# Mutating a nanobody against a DUF5619 domain-containing protein

Target, from unclassified Chloroflexota: MKTLRLCLGEDIQFHEAQNIANAEAAKYLTDPMVLSWLNRKTGRHSPDVDCCREEGKEAWEIYAESRGGTLRVEMASQYVFIFREGLGNQTI

Starting nanobody, numbered sequentially along its chain: QVQLVESGGGSAQPGGSLRLSCAVSGSISNIFAMGWFRQAPGKQRELVARIISINESINYADSVKGRFTISRDNGWNTVYLQSNSLKPEDSAVYYCNVLIYSSDGLSLKAYWGQGTQVTVSS

Predicted starting complex, target first:
């Protein structure tokens, strides 16, 4: 999985973080689709699952990998977002 | 319902120029990105250029950098592609693309035009 690491220098809110993550993902993906995320400041994540255990991986990470996650955007000590390519409305 | 209409395609000689336009109409709010993609016969659709609304950053495909320029009007109702120094390899159907935040403010929805043909003679 490709990982982009951002150093933002200041504390940001989740909505702003999602906007920034979408912007970075749009450099590599045609139709960025968020699969999972972690708020490191609160410990909250989406999806709210605790289904599977693997060494060095949390349930929200395993979820995204199993659903075809290909791009990880990390915002240092604040957030992580995992994306896949969405197909959108293609003419083909 | 969002509708995208491309125009400005056609034929050009090598080294020539074309200016593509895409008019976006309908209930347009919360635009995240506007851009151009292209597809030649037998190839996958590829990014040409994209503008991100929140910081107006622009991403170009390496194959068009320095030759193509993407721009938009102040209201985000029209996106343009100025295509200079055209090459036969630029021949493709060019598609306008818009990413709009869904009503929940979290997801993006993609909208595509029907495409406009650009043909550069060899």
């Amino acid at each position: 999985m490709k990982t982009l690491r951002l150093c933002l220098g200041e504390d940001i809110q989740f909505h702003e973080a999602q906007n920034i993550a979408n912007a970075e993902a749009a450099k590599y993906l045609t139709d960025p689709m968020v699969l999972s995320w972690l708020n490191r400041k609160t410990g909250r994540h989406s999806p709210d699952v605790d289904c599977c255990r693997e060494e060095g991986k949390e349930a929200w990470e395993i979820y995204a990998e199993s659903r075809g996650g290909t791009l990880r955007v990390e915002m240092a000590s604040q957030y992580v977002f995992i994306f896949r390519e969405g197909l959108g409305n293609q003419t083909i | 319902q969002v509708q995208l209409v491309e125009s400005g395609g056609g034929s050009a000689q090598p080294g020539g120029s074309l200016r593509l336009s895409c008019a976006v109409s309908g209930s347009i709010s919360n635009i995240f990105a506007m851009g151009w993609f292209r597809q030649a016969p037998g190839k996958q659709r590829e990014l040409v250029a994209r503008i991100i609304s929140i910081n107006e950053s622009i991403n170009y495909a390496d194959s068009v950098k320095g030759r193509f320029t993407i721009s938009r009007d102040n209201g985000w109702n029209t996106v343009y592609l100025q295509s200079n120094s055209l090459k036969p390899e630029d021949s493709a159907v060019y598609y306008c693309n818009v990413l709009i935040y869904s009503s929940d403010g979290l997801s993006l929805k993609a909208y595509w035009g029907q495409g406009t043909q650009v043909t550069v003679s060899s």

The starting site comprised a helical face of the target (Gln18 to Lys27), the following loop (Leu29 to Asp31) and Pro32 in a strand. All structures and binding effects here were computed, not measured. Each variant was made from the best design so far, called the reference, and compared with it.

## 1. R50L

The binder's Arg50, in CDR2, hydrogen-bonded to the backbone of target Ala26, Leu29 and Thr30. Set against the reference, R50L was predicted to be a weaker binder. It could not be placed reliably on the target, probably because leucine's side chain cannot donate hydrogen bonds to backbone carbonyls.

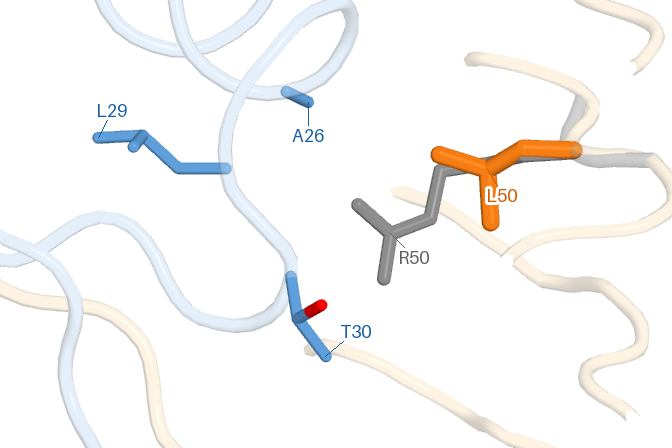
R50L laid onto the earlier pose beside target Ala26, Leu29 and Thr30, with the old side chain gray, the new one orange and target residues blue. Throughout, dashed lines are the polar contacts of just the one model drawn; the text counts only contacts that most of the models share.

## 2. L99I

The binder's Leu99, in CDR3, grazed target Thr30, Asp31 and Pro32. L99I was an affinity-reducing change in the prediction, with an uncertain pose. Such light contacts explained little, though branching nearer the backbone may have disturbed the loop.

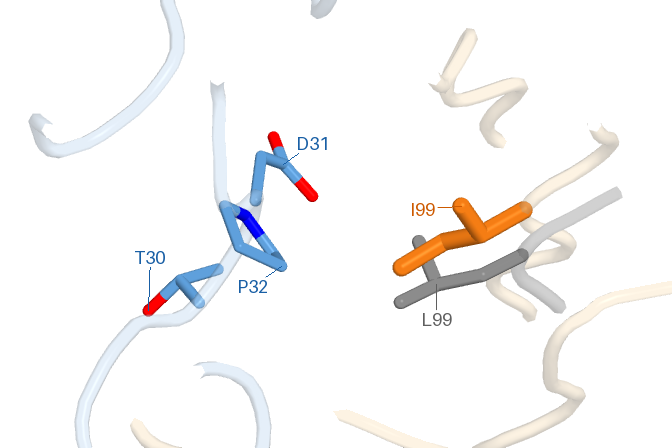
L99I near target Thr30, Asp31 and Pro32.

## 3. F32Y+Y101T

The binder's Phe32, in CDR1, packed against target Asn22 and Ala23, while its Tyr101, in CDR3, hydrogen-bonded to target Asn19. Carrying F32Y+Y101T, the nanobody was predicted to bind worse than the reference. No dependable pose emerged, and the added hydroxyl at 32 could not be judged apart from the smaller side chain at 101.

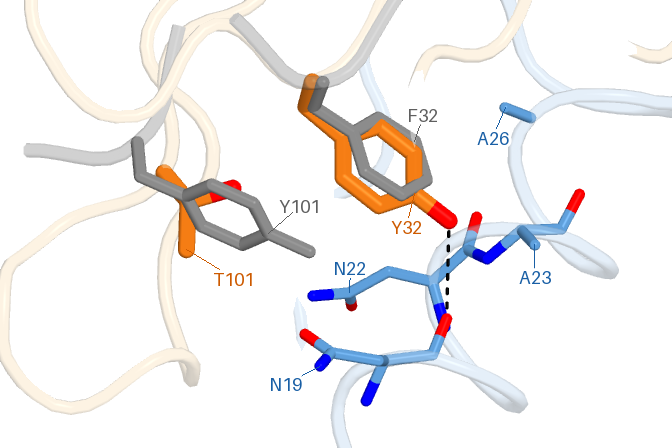
F32Y+Y101T near target Asn19, Asn22, Ala23 and Ala26.

## 4. Y101S

This mutation shortened only the binder's Tyr101, the partner of target Asn19. The variant was predicted to be a stronger binder and became the reference. Ser101 made no lasting target contact, but the binder's Ile54 gained packing against target Ala23. Removing the ring may have let CDR2 settle closer to the helix, outweighing the lost hydrogen bond.

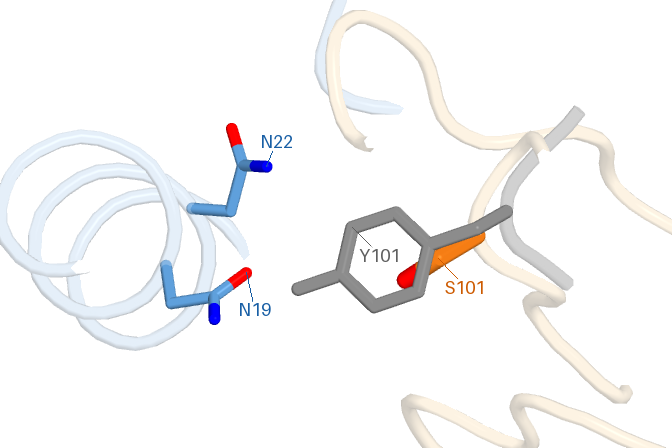
Y101S near target Asn19 and Asn22.

## 5. A110I

The binder's Ala110, in CDR3, rested against target Asp31. A110I was computed to reduce affinity sharply, and Ala110 was retained. The variant's position on the target was uncertain, so contacts could not explain why the larger side chain fared poorly in this background.

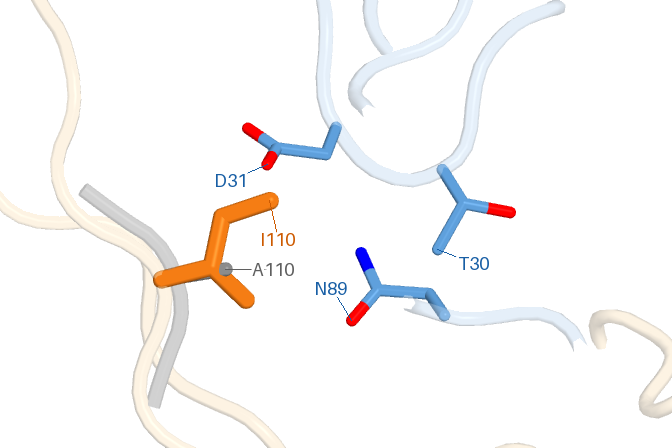
A110I laid onto the earlier pose near target Thr30, Asp31 and Asn89.

## 6. F32L

Leucine replaced the binder's Phe32, whose ring lay against target Asn22 and Ala23. Carrying F32L, the nanobody was expected to bind far worse than the reference. Its pose was unresolved. Leucine is also hydrophobic, so the ring's size and flatness probably mattered.

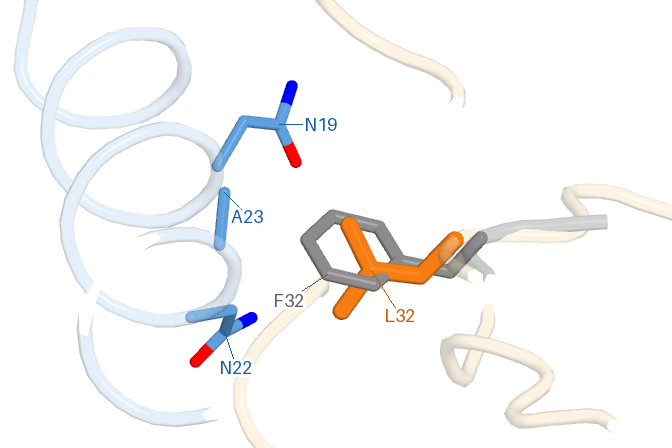
F32L near target Asn19, Asn22 and Ala23.

## 7. F32G

Glycine removed the binder's Phe32 side chain from target Asn22 and Ala23 altogether. The variant was predicted to be a much weaker binder, without a reliable pose. As with leucine, the likely cost was lost coverage of the helix, perhaps compounded by a more flexible CDR1.

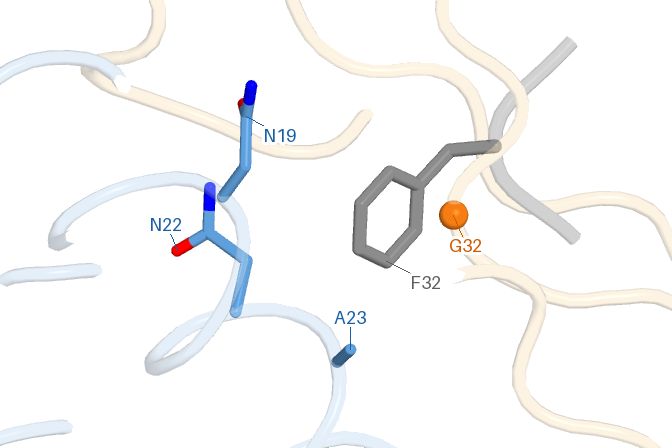
F32G near target Asn19, Asn22 and Ala23.

## 8. I52M+L106I

The binder's Ile52, in CDR2, packed against target Ala23, and its Leu106, in CDR3, made a backbone hydrogen bond to target Gln18. I52M+L106I was affinity-neutral in the prediction and was not carried forward. Met52 reached target Ala26 and Lys27, Ile106 only brushed target Gln18, Asn22 and Val34, and the binder's Ile54 lost its packing on target Ala23. Gains and losses may have cancelled.

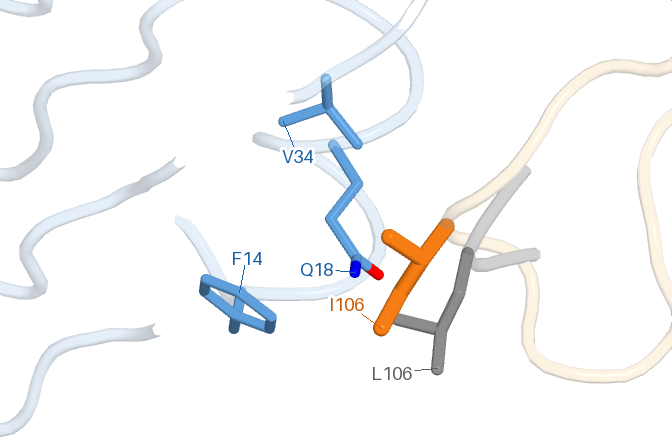
L106I near target Phe14, Gln18 and Val34.

## 9. N59Q

The binder's Asn59, in CDR2, hydrogen-bonded to the backbone of target Lys27. Carrying N59Q, the nanobody was predicted to bind far worse, and no trustworthy pose was found. Glutamine keeps the amide but adds a methylene, suggesting that this bond depended on precise reach.

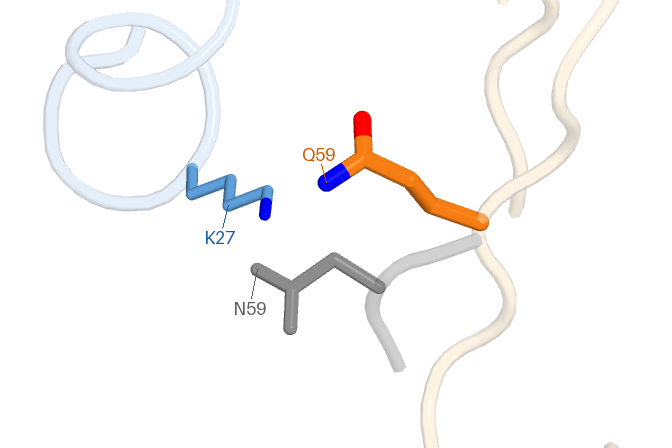
N59Q near target Lys27.

## 10. L108I

The binder's Leu108, in CDR3, packed against target Asn22 and Pro32. Set against the reference, L108I was a much weaker predicted binder, with an ill-defined pose. The two side chains are isomers, so the fit between helix and strand probably depended on shape.

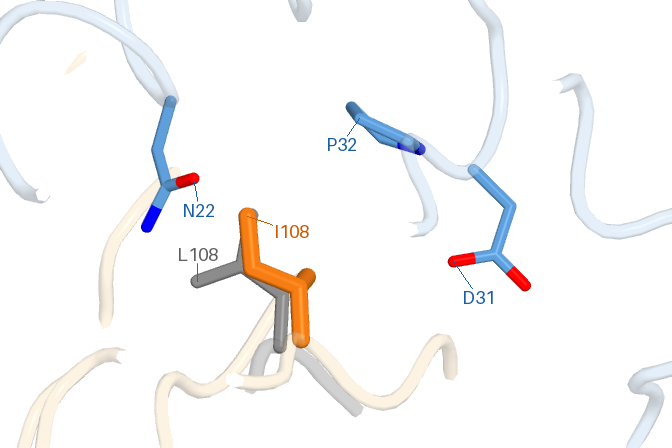
L108I near target Asn22, Asp31 and Pro32.

## 11. I52L

This mutation moved the branch point of the binder's Ile52, which contacted target Ala23. I52L was computed to reduce affinity and gave no reliable placement. Leucine may have fitted less well than either isoleucine or the flexible methionine, although methionine was only tried in a pair.

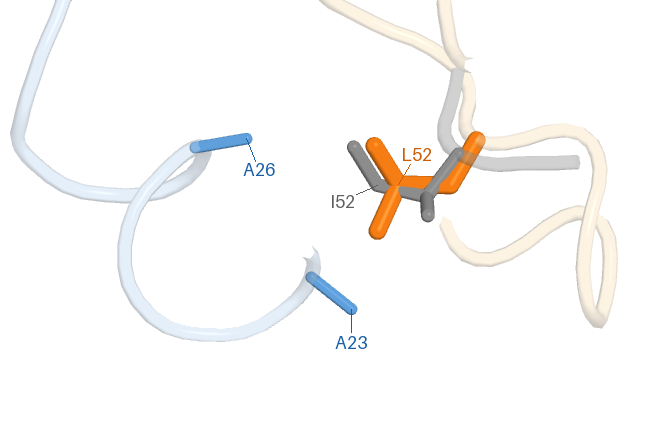
I52L near target Ala23 and Ala26.

## 12. S53R+L106I

The binder's Ser53, in CDR2, had no persistent target contact, while its Leu106 hydrogen-bonded through the backbone to target Gln18. Carrying S53R+L106I, the nanobody was predicted to bind better, and it became the reference.

Arg53 likewise formed no stable contact. Ile106 packed against target Gln18 and made a backbone hydrogen bond to target Asn22, and the binder's Leu99 now packed against target Pro32. CDR3 may have become better seated, but neither mutation could be credited alone.

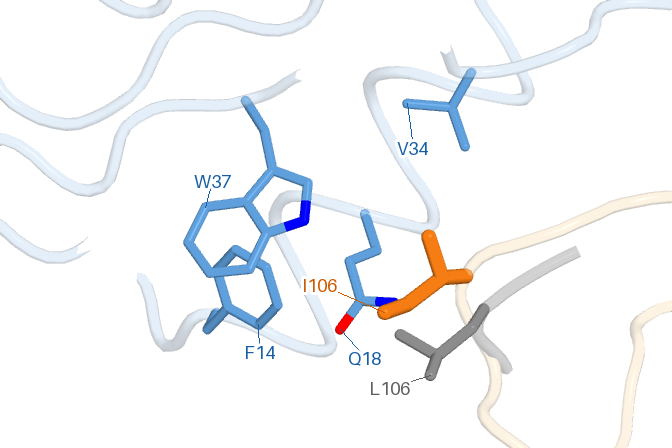
L106I near target Phe14, Gln18, Val34 and Trp37.

## 13. A110I

The binder's Ala110, against target Asp31, was again changed to isoleucine, now with Arg53 and Ile106 present. The variant was predicted to be a much stronger binder and became the reference.

Ile110 packed against target Thr30, Asp31 and Gly88. The binder's framework also gained hydrogen bonds, from Arg45 to the side chain and backbone of target Asn89, and from Trp112 to the backbone of target Gly88. Isoleucine apparently bridged two target segments and extended the interface. Since the same mutation had done badly in variant 5, its benefit seemed to depend on one or both of the intervening mutations.

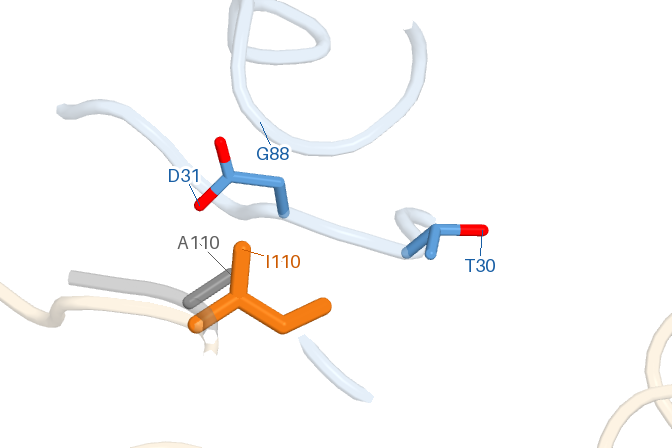
A110I near target Thr30, Asp31 and Gly88.

## 14. N59E+L108R

The binder's Asn59 bonded to the backbone of target Lys27, and its Leu108 lay against target Asn22 and Pro32. N59E+L108R greatly reduced predicted affinity and left the pose in doubt. Either mutation could have been responsible: glutamate lacks the amide donor, and arginine brought charge to a packing position.

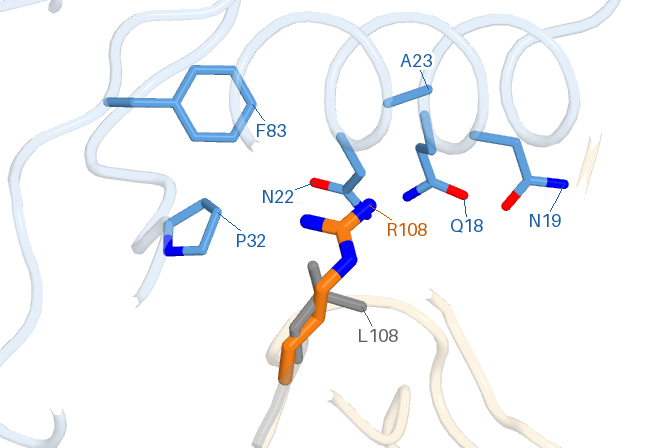
L108R laid onto the earlier pose near target Gln18, Asn22 and Pro32.

## 15. L99G+L108N

The binder's Leu99 and Leu108 both packed against target Pro32, with Leu108 also touching target Asn22. Carrying L99G+L108N, the nanobody was expected to bind far worse and could not be positioned with confidence. Together, the mutations probably stripped hydrophobic cover from the proline ring.

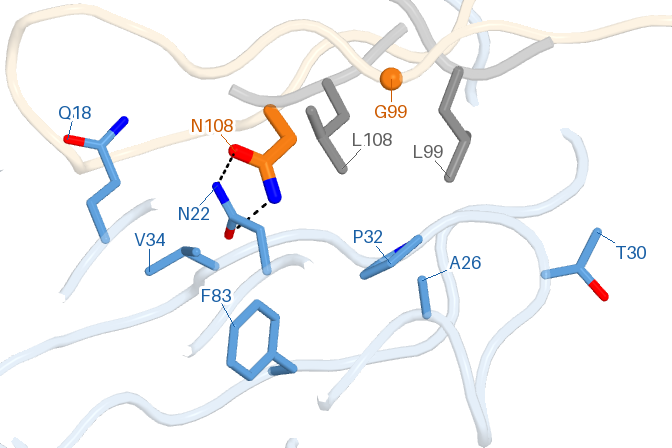
L99G+L108N near target Asn22, Thr30, Pro32 and Val34.

## 16. I110H

The binder's Ile110 contacted target Thr30, Asp31 and Gly88. Set against the reference, I110H was predicted to be a much weaker binder. Its pose was uncertain, but a flat, polar imidazole may have been unable to reproduce the aliphatic packing.

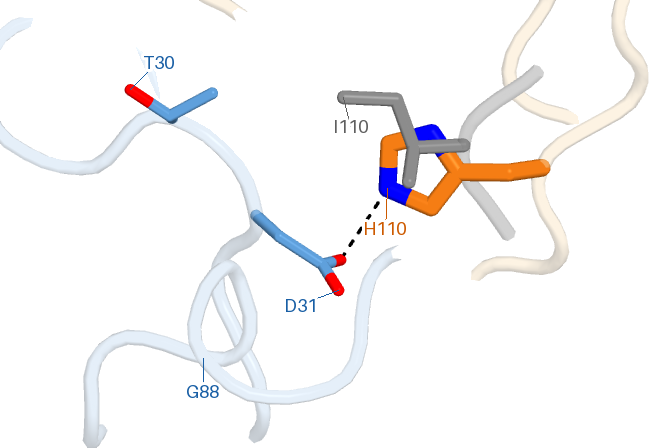
I110H near target Thr30, Asp31 and Gly88.

## 17. R50M+I110R

The binder's Arg50 bonded to the backbone of target Ala26, Leu29 and Thr30, and its Ile110 packed against target Thr30, Asp31 and Gly88. R50M+I110R was strongly affinity-reducing in the prediction, with no credible pose. Methionine removed the hydrogen-bond donors, and any attraction between Arg110 and target Asp31 apparently did not compensate. The individual costs remained unknown.

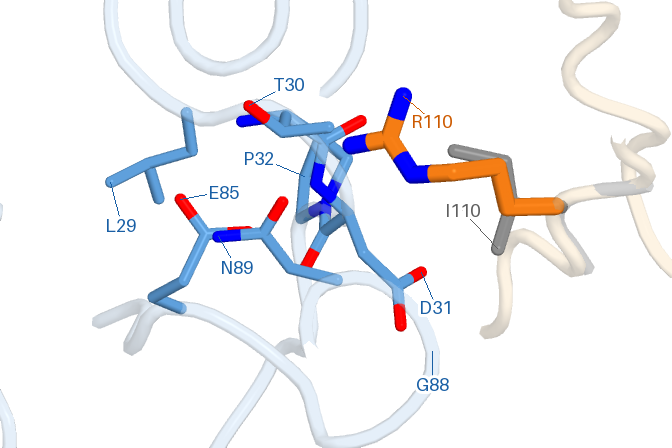
I110R laid onto the earlier pose near target Thr30, Asp31, Glu85 and Gly88.

## 18. I106L

This mutation restored leucine at binder position 106, where isoleucine now packed against target Gln18, Val34 and Phe81 and made a backbone hydrogen bond to target Asn22. Carrying I106L, the nanobody was predicted to bind far worse, and its placement became unreliable. The reversion showed that Arg53 and Ile110 were not enough. Isoleucine's branching near the backbone may have helped hold CDR3 in place.

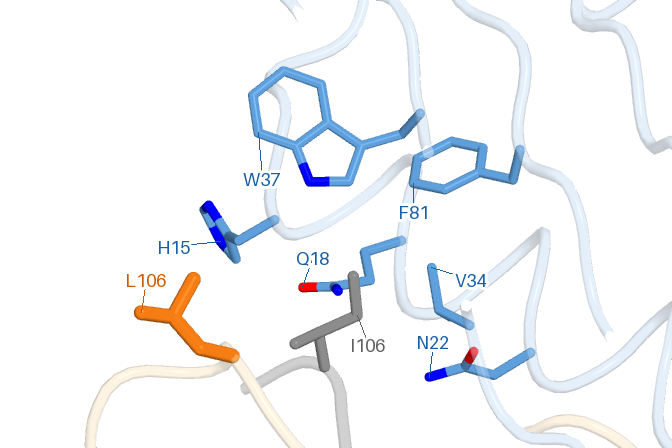
I106L near target Gln18, Asn22, Val34 and Phe81.

## 19. R50G+N59R

The binder's Arg50 and Asn59 together bonded to the backbone of target Ala26, Lys27, Leu29 and Thr30. R50G+N59R was a much weaker predicted binder, lacking a well-defined pose. Arginine at 59 presumably could not replace the geometry of the original pair.

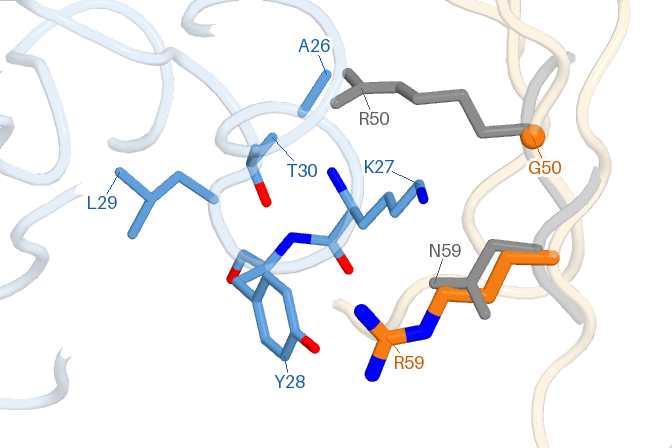
R50G+N59R laid onto the earlier pose near target Ala26, Lys27, Leu29 and Thr30.

## What the predictions favored

The best design was variant 13, carrying S53R+Y101S+L106I+A110I. It had a confidently modelled interface and was predicted to bind far better than the starting nanobody.

Final sequence: QVQLVESGGGSAQPGGSLRLSCAVSGSISNIFAMGWFRQAPGKQRELVARIIRINESINYADSVKGRFTISRDNGWNTVYLQSNSLKPEDSAVYYCNVLISSSDGISLKIYWGQGTQVTVSS

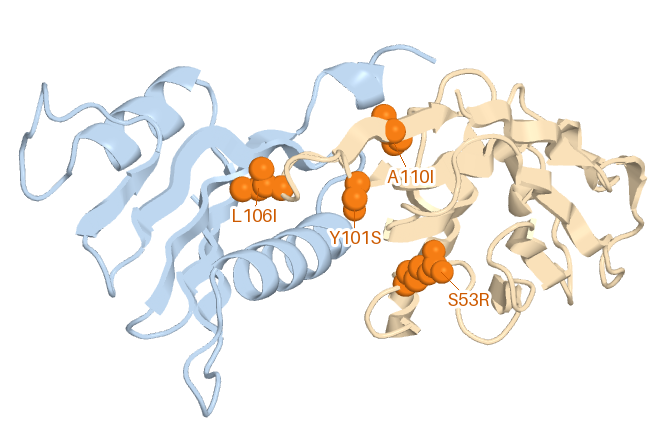
The final complex, with the target pale blue, the binder pale orange and side chains that differ from the start as orange spheres.

The predictions favored precisely placed hydrogen-bond donors, the binder's Arg50 and Asn59, facing the target backbone from Ala26 to Thr30. Along the target helix they favored the binder's aromatic Phe32 and branched Ile52, supported by Ile54, with serine preferred to tyrosine at 101.

In CDR3, the favored side chains were aliphatic: Leu99 and Leu108 over target Pro32, Ile106 against target Val34 and Phe81, and Ile110 between target Thr30 and Gly88. Ile110 helped only with Ile106 present, while Arg53's own contribution was never isolated. The binder's framework Phe37, Arg45, Tyr95 and Trp112, never mutated, completed the interface at target Thr30, Gly88, Asn89 and Ile92.

The predictions argued against removing the donors at binder position 50, lengthening 59, losing the ring at 32, or placing polar side chains at 108 or 110. They also warned against treating leucine and isoleucine as interchangeable, since this target appeared to select for shape as well as hydrophobicity.